The target is a universal stress protein from Acidobacteriota.

Target sequence: MRILLATDGSEYAKEAAAQCGELIVNLKDVIIKIITVSDYIVDFDSDAFVSEGEFVRLLEREIRKRSTNILGEAEKIVRYNNENVQIEKEFFIGTAKKLIVKEANKWKPDLIVVGSHGYGFWKRAMIGSVSDAVVHHAPCSVLVVRKK

Starting minibinder sequence: SRIDEIRRELLELVIQLAKRNPDAIYLLRIPYRKDDNDAEVEYVIVDGGKIKTYTADEFEKAKAEAEARQ

Co-folded model of the target and the binder:
Amino acid sequence: MRILLATDGSEYAKEAAAQCGELIVNLKDVIIKIITVSDYIVDFDSDAFVSEGEFVRLLEREIRKRSTNILGEAEKIVRYNNENVQIEKEFFIGTAKKLIVKEANKWKPDLIVVGSHGYGFWKRAMIGSVSDAVVHHAPCSVLVVRKK
Amino acid sequence: SRIDEIRRELLELVIQLAKRNPDAIYLLRIPYRKDDNDAEVEYVIVDGGKIKTYTADEFEKAKAEAEARQ
């Protein structure tokens, strides 16, 4: 089973990672790809300061550092009950709702797992734009996890 | 078929997960039956021991009604 776990490093994303780990605890032949998408895109042609080259490199380094930490935290959570599970990790820069669906079309997961904060699932319809886009546009099954 | 096997396995896994985690609510979107260009999608909300299944039209109506309350 191929599972794409999308995380933004929030407490709700960490809960989704924990639930993903519990979901697979008795499964064989599981591969998990953990992804995070940073929406810190800088328009280099509008308001660049000082040295464009220097600013871009500093920003990319900071995004990579933050993204590596987010991915590492999610991996630790999944491995808590699944020490030997096969895990791939990747980060992207851009629009999360588009890039998660694009990666699913490329990597071909059987299941996408995402977390949600404030989904009342009919009590309060504050559906995050990312989770909503994934639920409606994914090429595969989707599991959305919400803590009450 | 492989899709039907994955569908049954996922639903059972989520049902068991929900029993162990009463403080969580799960939404499972499952493409099922056909992969012609009119692919059908089932939505299942699992809340502890409660399971509610929606067609795509029922899910969108329930979502729209919930959004209108805000």
């Amino acid at each position: 089973m191929r599972i794409l776990l999308a995380t933004d490093g929030s407490e709700y994303a960490k809960e989704a990672a924990a639930q993903c780990g519990e979901l697979i605890v008795n499964l064989k032949d599981v591969i998990i790809k953990i992804i995070t998408v940073s929406d810190y895109i800088v328009d280099f042609d509008s308001d660049a300061f000082v040295s464009e080259g220097e600013f871009v490199r500093l920003l990319e380094r900071e995004i990579r550092k933050r993204s590596t930490n987010i991915l590492g935290e999610a991996e630790k959570i999944v491995r808590y009950n699944n020490e030997n599970v096969q895990i791939e990790k990747e980060f992207f820069i851009g629009t999360a709702k588009k890039l998660i669906v694009k990666e699913a079309n490329k990597w071909k997961p059987d299941l996408i797992v995402v977390g949600s904060h404030g989904y009342g699932f009919w009590k309060r319809a504050m559906i995050g734009s990312v989770s909503d886009a994934v639920v409606h546009h994914a090429p595969c099954s989707v599991l959305v996890v919400r803590k009450k | 078929s492989r899709i039907d096997e994955i569908r049954r396995e996922l639903l059972e896994l989520v049902i068991q997960l929900a029993k162990r985690n009463p403080d969580a609510i799960y939404l499972l979107r499952i493409p099922y039956r056909k992969d012609d260009n009119d692919a059908e999608v089932e939505y299942v909300i699992v809340d502890g021991g409660k399971i509610k299944t929606y067609t795509a039209d029922e899910f969108e109506k329930a979502k729209a009604e919930a959004e209108a309350r805000q």

All structures and outcomes here are computed rather than measured, so every verdict on binding is a prediction drawn from a modelled interface.

## Step 1: L13F

Leu13, in the binder's first helix, rests against the target's Leu27. With L13F the design ranks lower, and the starting sequence remains the reference. The ring reaches both Leu23 and Leu27 of the target, but binder Leu10 loses its contact with target Met1. The extra bulk may disturb how the helix sits on this hydrophobic patch.

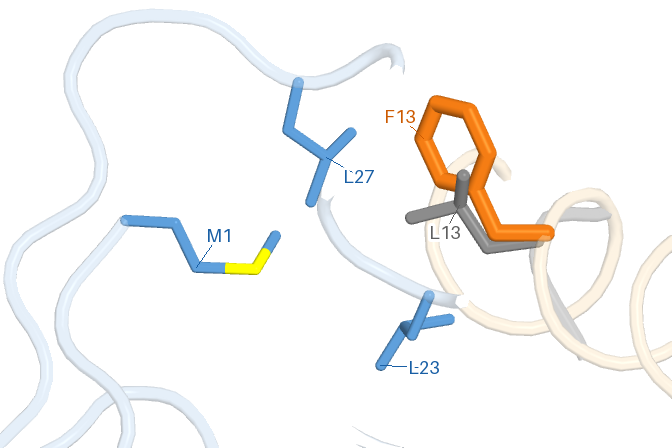
L13F beside target Met1, Leu23 and Leu27, with the old side chain in gray, the new one in orange and target residues in blue. The close-ups each come from a single predicted structure, whose polar contacts are dashed; the discussion ignores those that don't recur across predictions.

## Step 2: N21H and L28Q

The binder's loop residue Asn21 hydrogen-bonds to target Gln19 and Glu22, while Leu28, in its first strand, lies against target Leu143. Together, N21H and L28Q score below the reference and are dropped.

His21 still touches both partners but hydrogen-bonds only to Glu22, and Gln28 merely grazes target Val142 and Leu143. The salt bridge from binder Arg2 to target Asp110 also disappears. A polar amide beside hydrophobic side chains is a plausible cost, though neither mutation is tested alone.

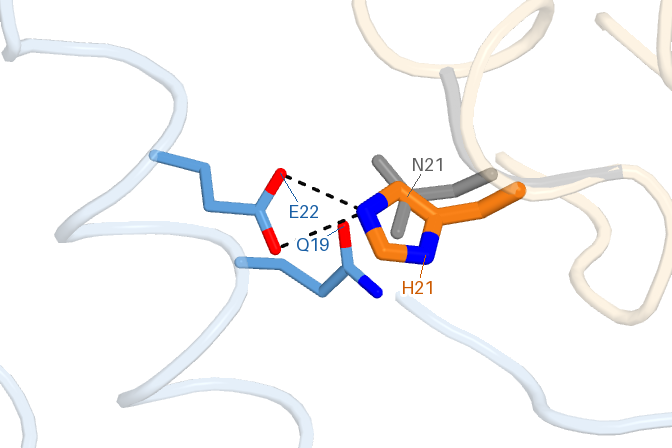
N21H with target Gln19 and Glu22.

## Step 3: L28I and R29V

L28I alters the same neighbour of target Leu143. R29V removes an arginine that hydrogen-bonds to the target backbone at Val135, Ala138 and Cys140 and leans on Val135 and Val142. The ranking hardly moves, and the reference stands.

Ile28 makes only light contact but remains hydrophobic. Val29 keeps the contact with target Val135 and the backbone pairing with Val142. The arginine's side-chain hydrogen bonds therefore look dispensable, unless the two mutations offset each other.

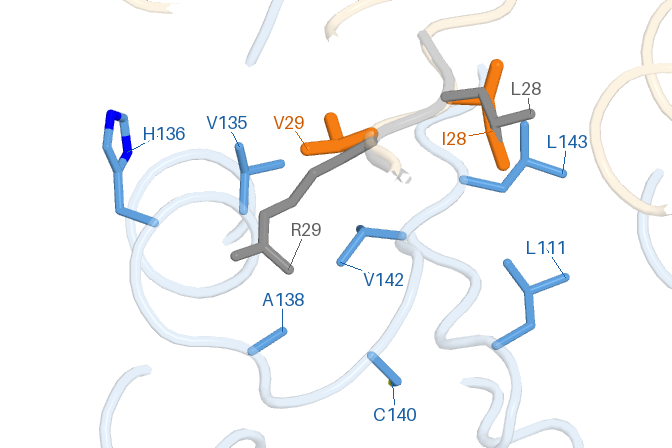
L28I and R29V among target Leu111, Val135, Ala138, Cys140, Val142 and Leu143.

## Step 4: R2Q and I25D

Binder Arg2 forms a salt bridge with target Asp110. Ile25, in the first strand, touches target Phe121 and Lys148 and pairs with the backbone of Arg146. The design with R2Q and I25D ranks level with the reference and is not kept.

Gln2 has no lasting contact. Asp25 retains the backbone pairing and adds a salt bridge to target Arg146, while the one between binder Asp47 and target Lys148 is lost. These gains and losses may roughly cancel.

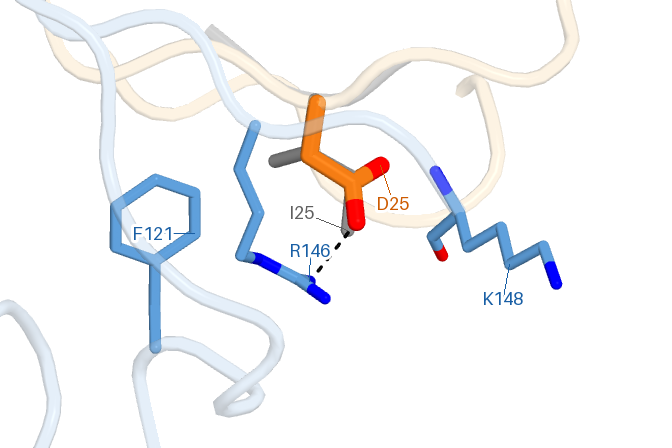
I25D with target Phe121, Arg146 and Lys148.

## Step 5: I45L and Q70R

Ile45, in the binder's second strand, contacts target Trp122, and the terminal Gln70 contacts target Arg124. I45L and Q70R leave the ranking about where it was, so neither is adopted. Leu45 touches target Phe121 as well as Trp122, whereas Arg70 finds no stable partner, perhaps because it shares a positive charge with Arg124.

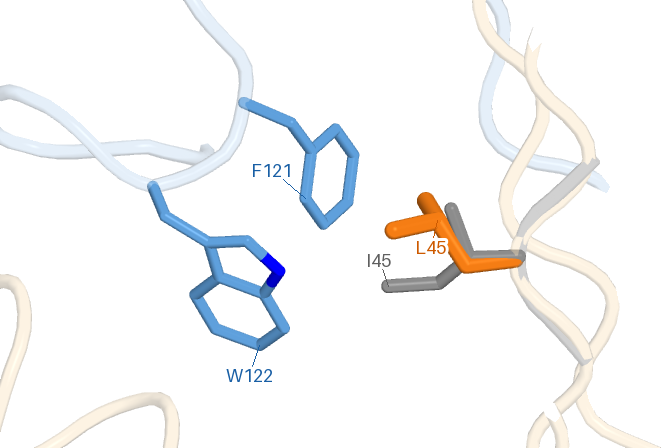
I45L next to target Phe121 and Trp122.

## Step 6: N21F and A24I

N21F replaces the asparagine that hydrogen-bonds to target Gln19 and Glu22. A24I enlarges a first-strand alanine that only brushes target Gln19 and Arg146 to Lys148. The modelled interface improves, and this design becomes the reference.

Phe21 lies against target Gln19 and Glu22, and Ile24 against Glu15 and Gln19. These polar target residues have methylene groups that a nonpolar side chain can cover. That coverage probably outweighs the lost hydrogen bonds, including one from binder Arg20, and the reduced packing of binder Leu17 and Tyr26. The gain belongs to the pair.

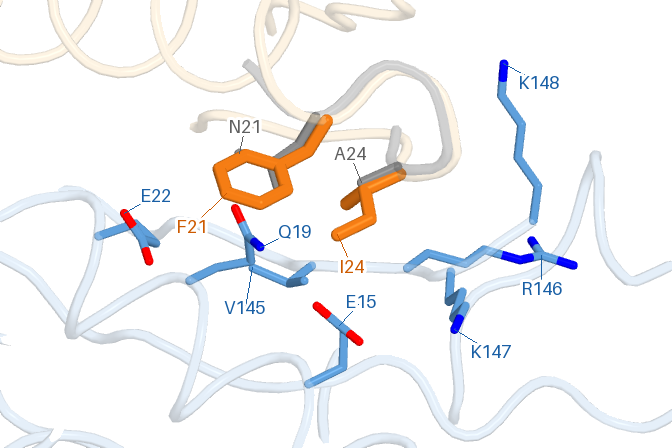
N21F and A24I with target Glu15, Gln19, Glu22 and Val145 to Lys148.

## Step 7: I25L and R69G

In the new reference, binder Ile25 pairs with the backbone of target Arg146 and touches Lys148, while Arg69, in the second helix, has no persistent contact. I25L with R69G scores on a par with the reference, which is retained. Leu25 meets target Phe121 in place of Lys148, and Gly69 skims target Arg124. The preserved backbone bond may explain why position 25 accepts different side chains.

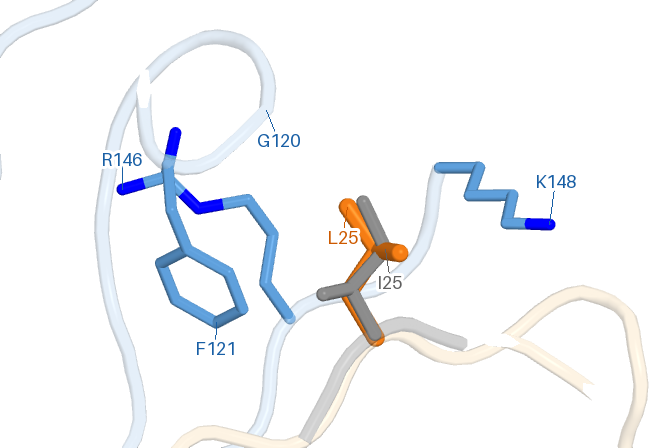
I25L with target Gly120, Phe121, Arg146 and Lys148.

## Step 8: R69P

R69P changes the same unengaged binder arginine. There is no appreciable change in rank, and the mutation is left behind. Pro69 also lacks a stable contact, although binder Ile45 now reaches target Phe121. Proline usually disrupts a helix, but so near the chain's end there is probably little to disrupt.

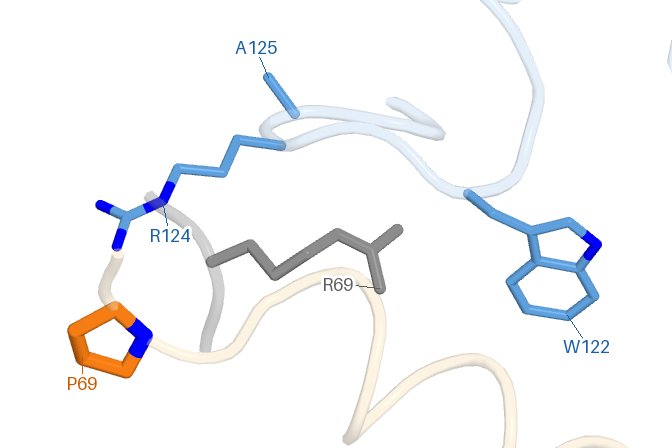
R69P with target Trp122, Arg124 and Ala125.

## Step 9: L13E and A66G

Binder Leu13 now rests on target Leu23 and Leu27, and Ala66, in the second helix, holds no steady contact. With L13E and A66G the modelled interface fares about the same, so the reference stays. Glu13 keeps the contact with Leu23, and Gly66 remains unengaged. Position 13 may be exposed enough to accept a charge on a flexible side chain, even though it accommodates a bulky ring poorly.

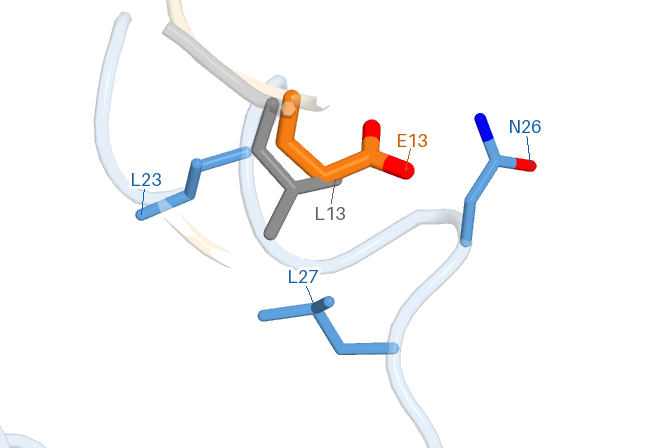
L13E with target Leu23, Asn26 and Leu27.

## Step 10: D47N

Asp47, in the binder's second strand, forms a salt bridge with target Lys148. D47N ranks alongside the reference without replacing it. Asn47 hydrogen-bonds to the same lysine, which suggests that a neutral polar partner serves about as well as a charged one.

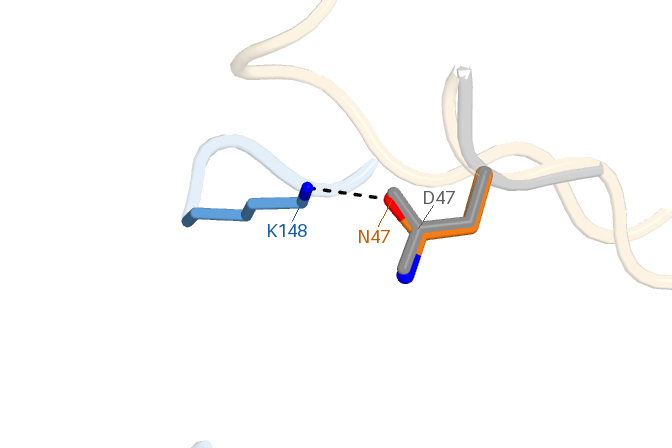
D47N with target Lys148.

## Step 11: E9R

Glu9, in the binder's first helix, makes glancing contact with target Met1 and Leu27. Reversing its charge with E9R leaves the ranking essentially unchanged, and Glu9 stays. Arg9 touches the same residues just as lightly, and neither has a charged side chain, which may explain the indifference.

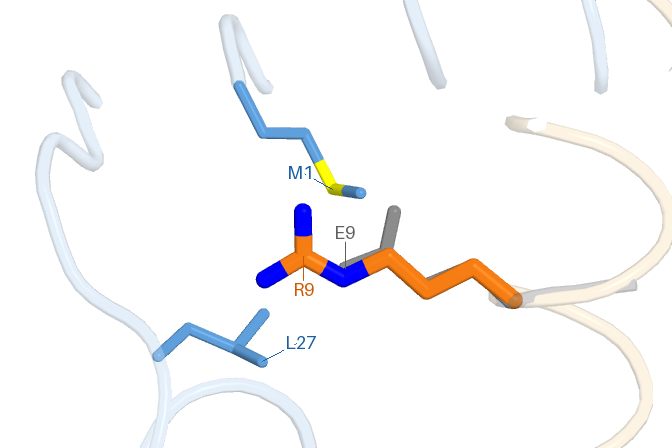
E9R near target Met1 and Leu27.

## Step 12: D47F and A66G

D47F removes the binder's salt bridge to target Lys148, and A66G again changes an alanine with no regular partner. The modelled interface deteriorates, and both mutations are discarded.

Phe47 lies against Lys148, but that lysine loses its hydrogen bond to the backbone of binder Pro22 and its contact with binder Ile25, which shifts to target Arg146. Gly66 gains nothing. Since A66G was part of a neutral pair in step 9, the likelier cause is a ring intruding on the polar contacts around the lysine.

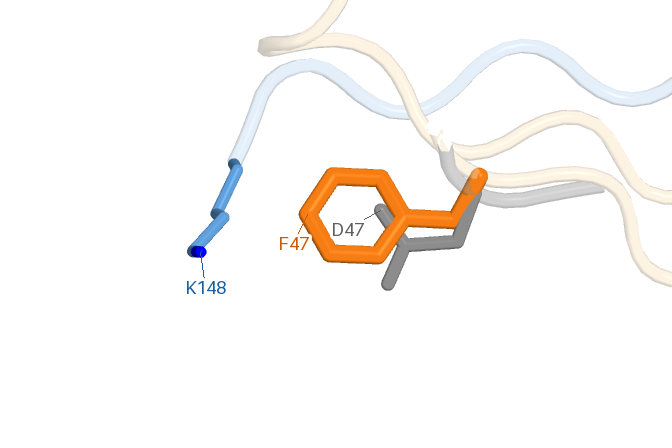
D47F with target Lys148.

## Step 13: I6L and I30T

Ile6, in the binder's first helix, grazes target Asp110 and Ser141, and Ile30, in its first strand, grazes Ser141. The design with I6L and I30T scores above the reference and takes its place.

Leu6 lightly touches target Met1 and Asp110, and Thr30 remains at the fringe of Ser141. Binder Arg2 loses its salt bridge, and binder Leu28 no longer presses on target Leu143. The contacts do not explain the gain, and neither mutation can be credited alone.

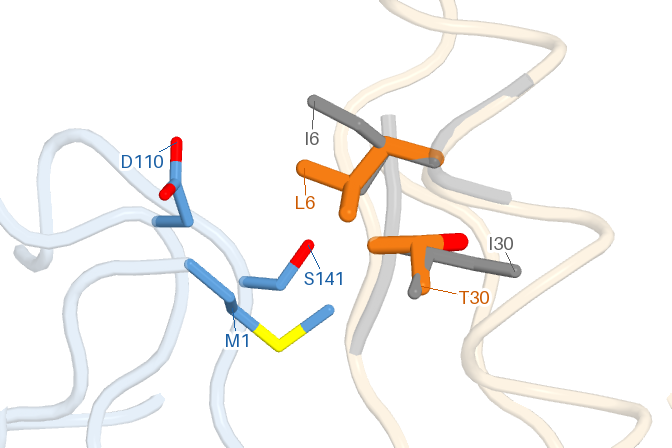
I6L and I30T with target Met1, Asp110 and Ser141.

## Step 14: L28D and E67V

Binder Leu28 now has only slight contact with target Leu111 and Val142, as does Glu67, in the second helix, with target Ala125. With L28D and E67V the design ranks far lower, and the reference holds.

Asp28 sits loosely by target Val142 and Leu143, and Val67 has no lasting contact. The probable cost is a carboxylate shielded from water in hydrophobic surroundings. Every mutation at position 28 comes paired with another, but the pattern is consistent: level with isoleucine, lower with glutamine and far lower with aspartate.

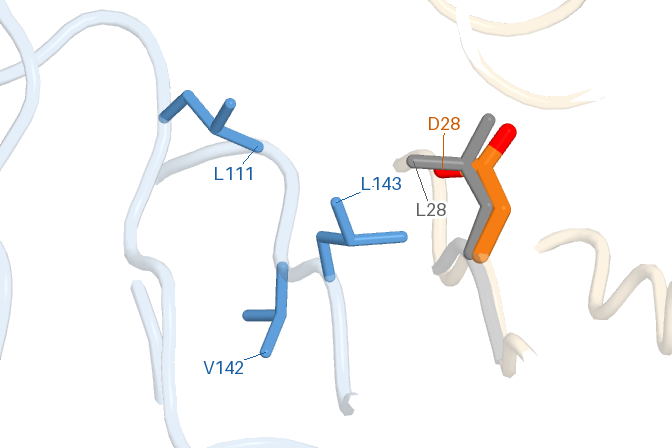
L28D with target Leu111, Val142 and Leu143.

## Step 15: A39V

Ala39, in the binder's second strand, makes no sustained contact with the target. A39V ranks higher and is carried into the reference. Val39 makes no such contact either, so the interface offers no direct explanation. Valine favors strand conformations more than alanine does and may steady the binder's own sheet.

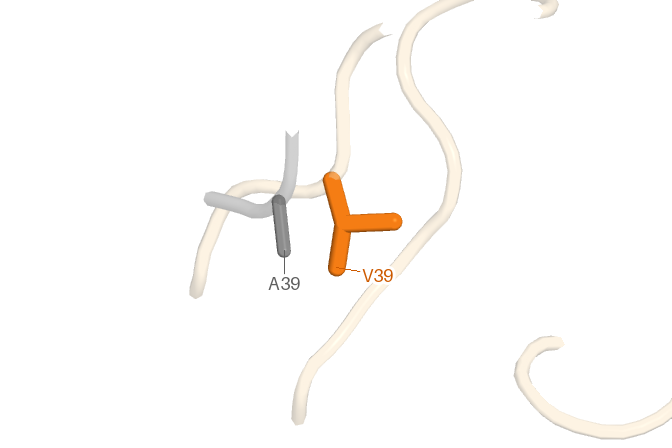
A39V, with no target residue close enough to be drawn.

## Step 16: I25F and L27K

Both mutations fall in the binder's first strand. Ile25 pairs with the backbone of target Arg146 and touches Lys148, while Leu27 both pairs with and rests against target Val144. I25F with L27K scores below the reference and is set aside.

The backbone bonds survive, Phe25 contacts target Arg146 and Lys148, and Lys27 still meets Val144, but binder Glu60 loses its packing against target His136. Given the earlier tolerance at position 25, a charge beside Val144 is a reasonable suspect, though the larger ring could also contribute.

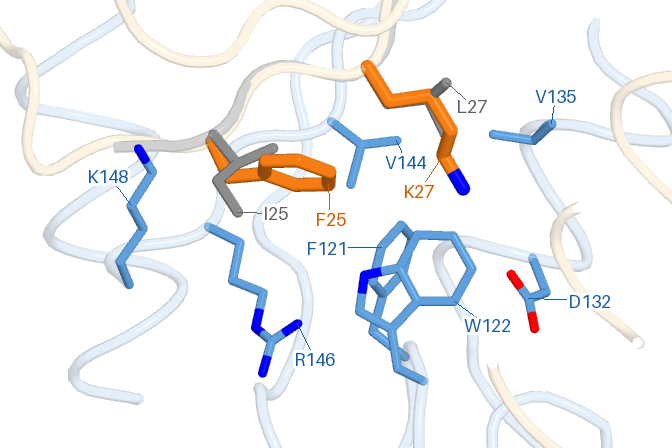
I25F and L27K with target Phe121, Trp122, Asp132, Val135, Val144, Arg146 and Lys148.

## Step 17: F21H and E67K

Binder Phe21 covers target Gln19 and Glu22, and binder Glu67 has no stable partner. F21H with E67K ranks about even, leaving the reference in place.

His21 covers the same residues and hydrogen-bonds to Glu22, while Lys67 stays unengaged. Binder Leu17 and Tyr26 regain contact with target Gln19 and Val145, respectively. Either ring seems to serve here, which points further toward L28Q as the liability in step 2, although the surrounding sequence differs.

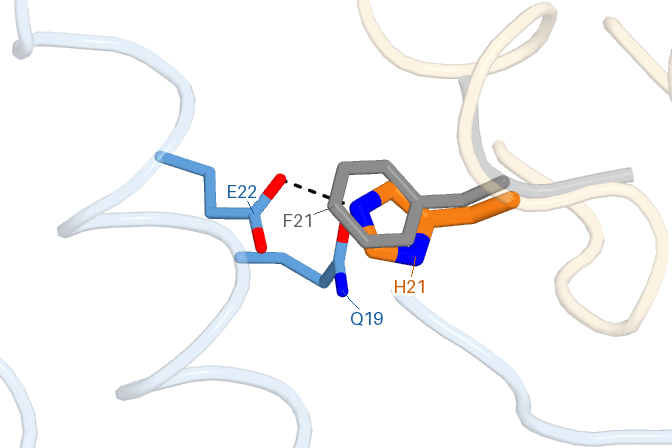
F21H with target Gln19 and Glu22.

## Step 18: E9D

In the current reference, binder Glu9 lies against target Met1. Shortening it with E9D makes little difference to the rank, and the mutation is not retained. Asp9 loses that contact, while binder Phe59 gains one with target Ile127. Taken with E9R, this suggests that position 9 contributes little.

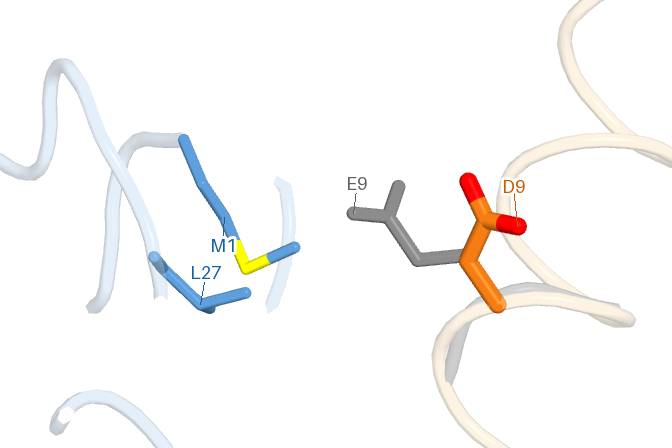
E9D near target Met1 and Leu27.

## What the target wants from a binder

The best design is the reference from step 15, carrying I6L, N21F, A24I, I30T and A39V. It ranks far higher than the start, and its interface is predicted with confidence.

Final sequence: SRIDELRRELLELVIQLAKRFPDIIYLLRTPYRKDDNDVEVEYVIVDGGKIKTYTADEFEKAKAEAEARQ

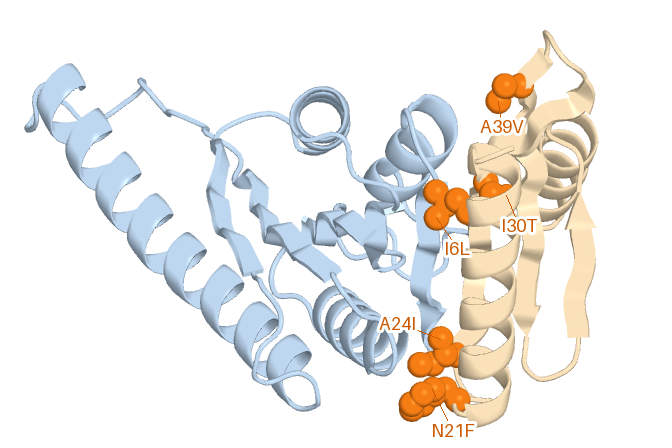
The final complex, with the target in pale blue, the binder in pale orange and the side chains that differ from the start as orange spheres.

The predictions favor a binder that extends the target's sheet. Binder Asp23, Ile25, Leu27 and Arg29 pair through their backbones with target Lys148, Arg146, Val144 and Val142, respectively. Positions 25 and 29 allow some variety in side chain, whereas position 28, and probably 27, is best kept aliphatic. Alongside this strand, binder Leu10, Leu13, Val14 and Leu17 cover the target's hydrophobic patch of Met1, Leu23, Leu27, Leu111 and Leu143, though of these four only position 13 is tested.

Over target Glu15, Gln19 and Glu22, the models favor a ring at binder position 21 combined with isoleucine at 24. Target Lys148 is best served by a small polar partner at binder position 47, either aspartate or asparagine. The binder's Val39, and Leu6 together with Thr30, are also favored, for reasons the contacts do not reveal.

The changes to avoid are a polar or charged residue at binder position 28, phenylalanine at 13, probably phenylalanine at 47, and the combination of I25F and L27K. The mutations tried at positions 9 and 69 offer no predicted gain.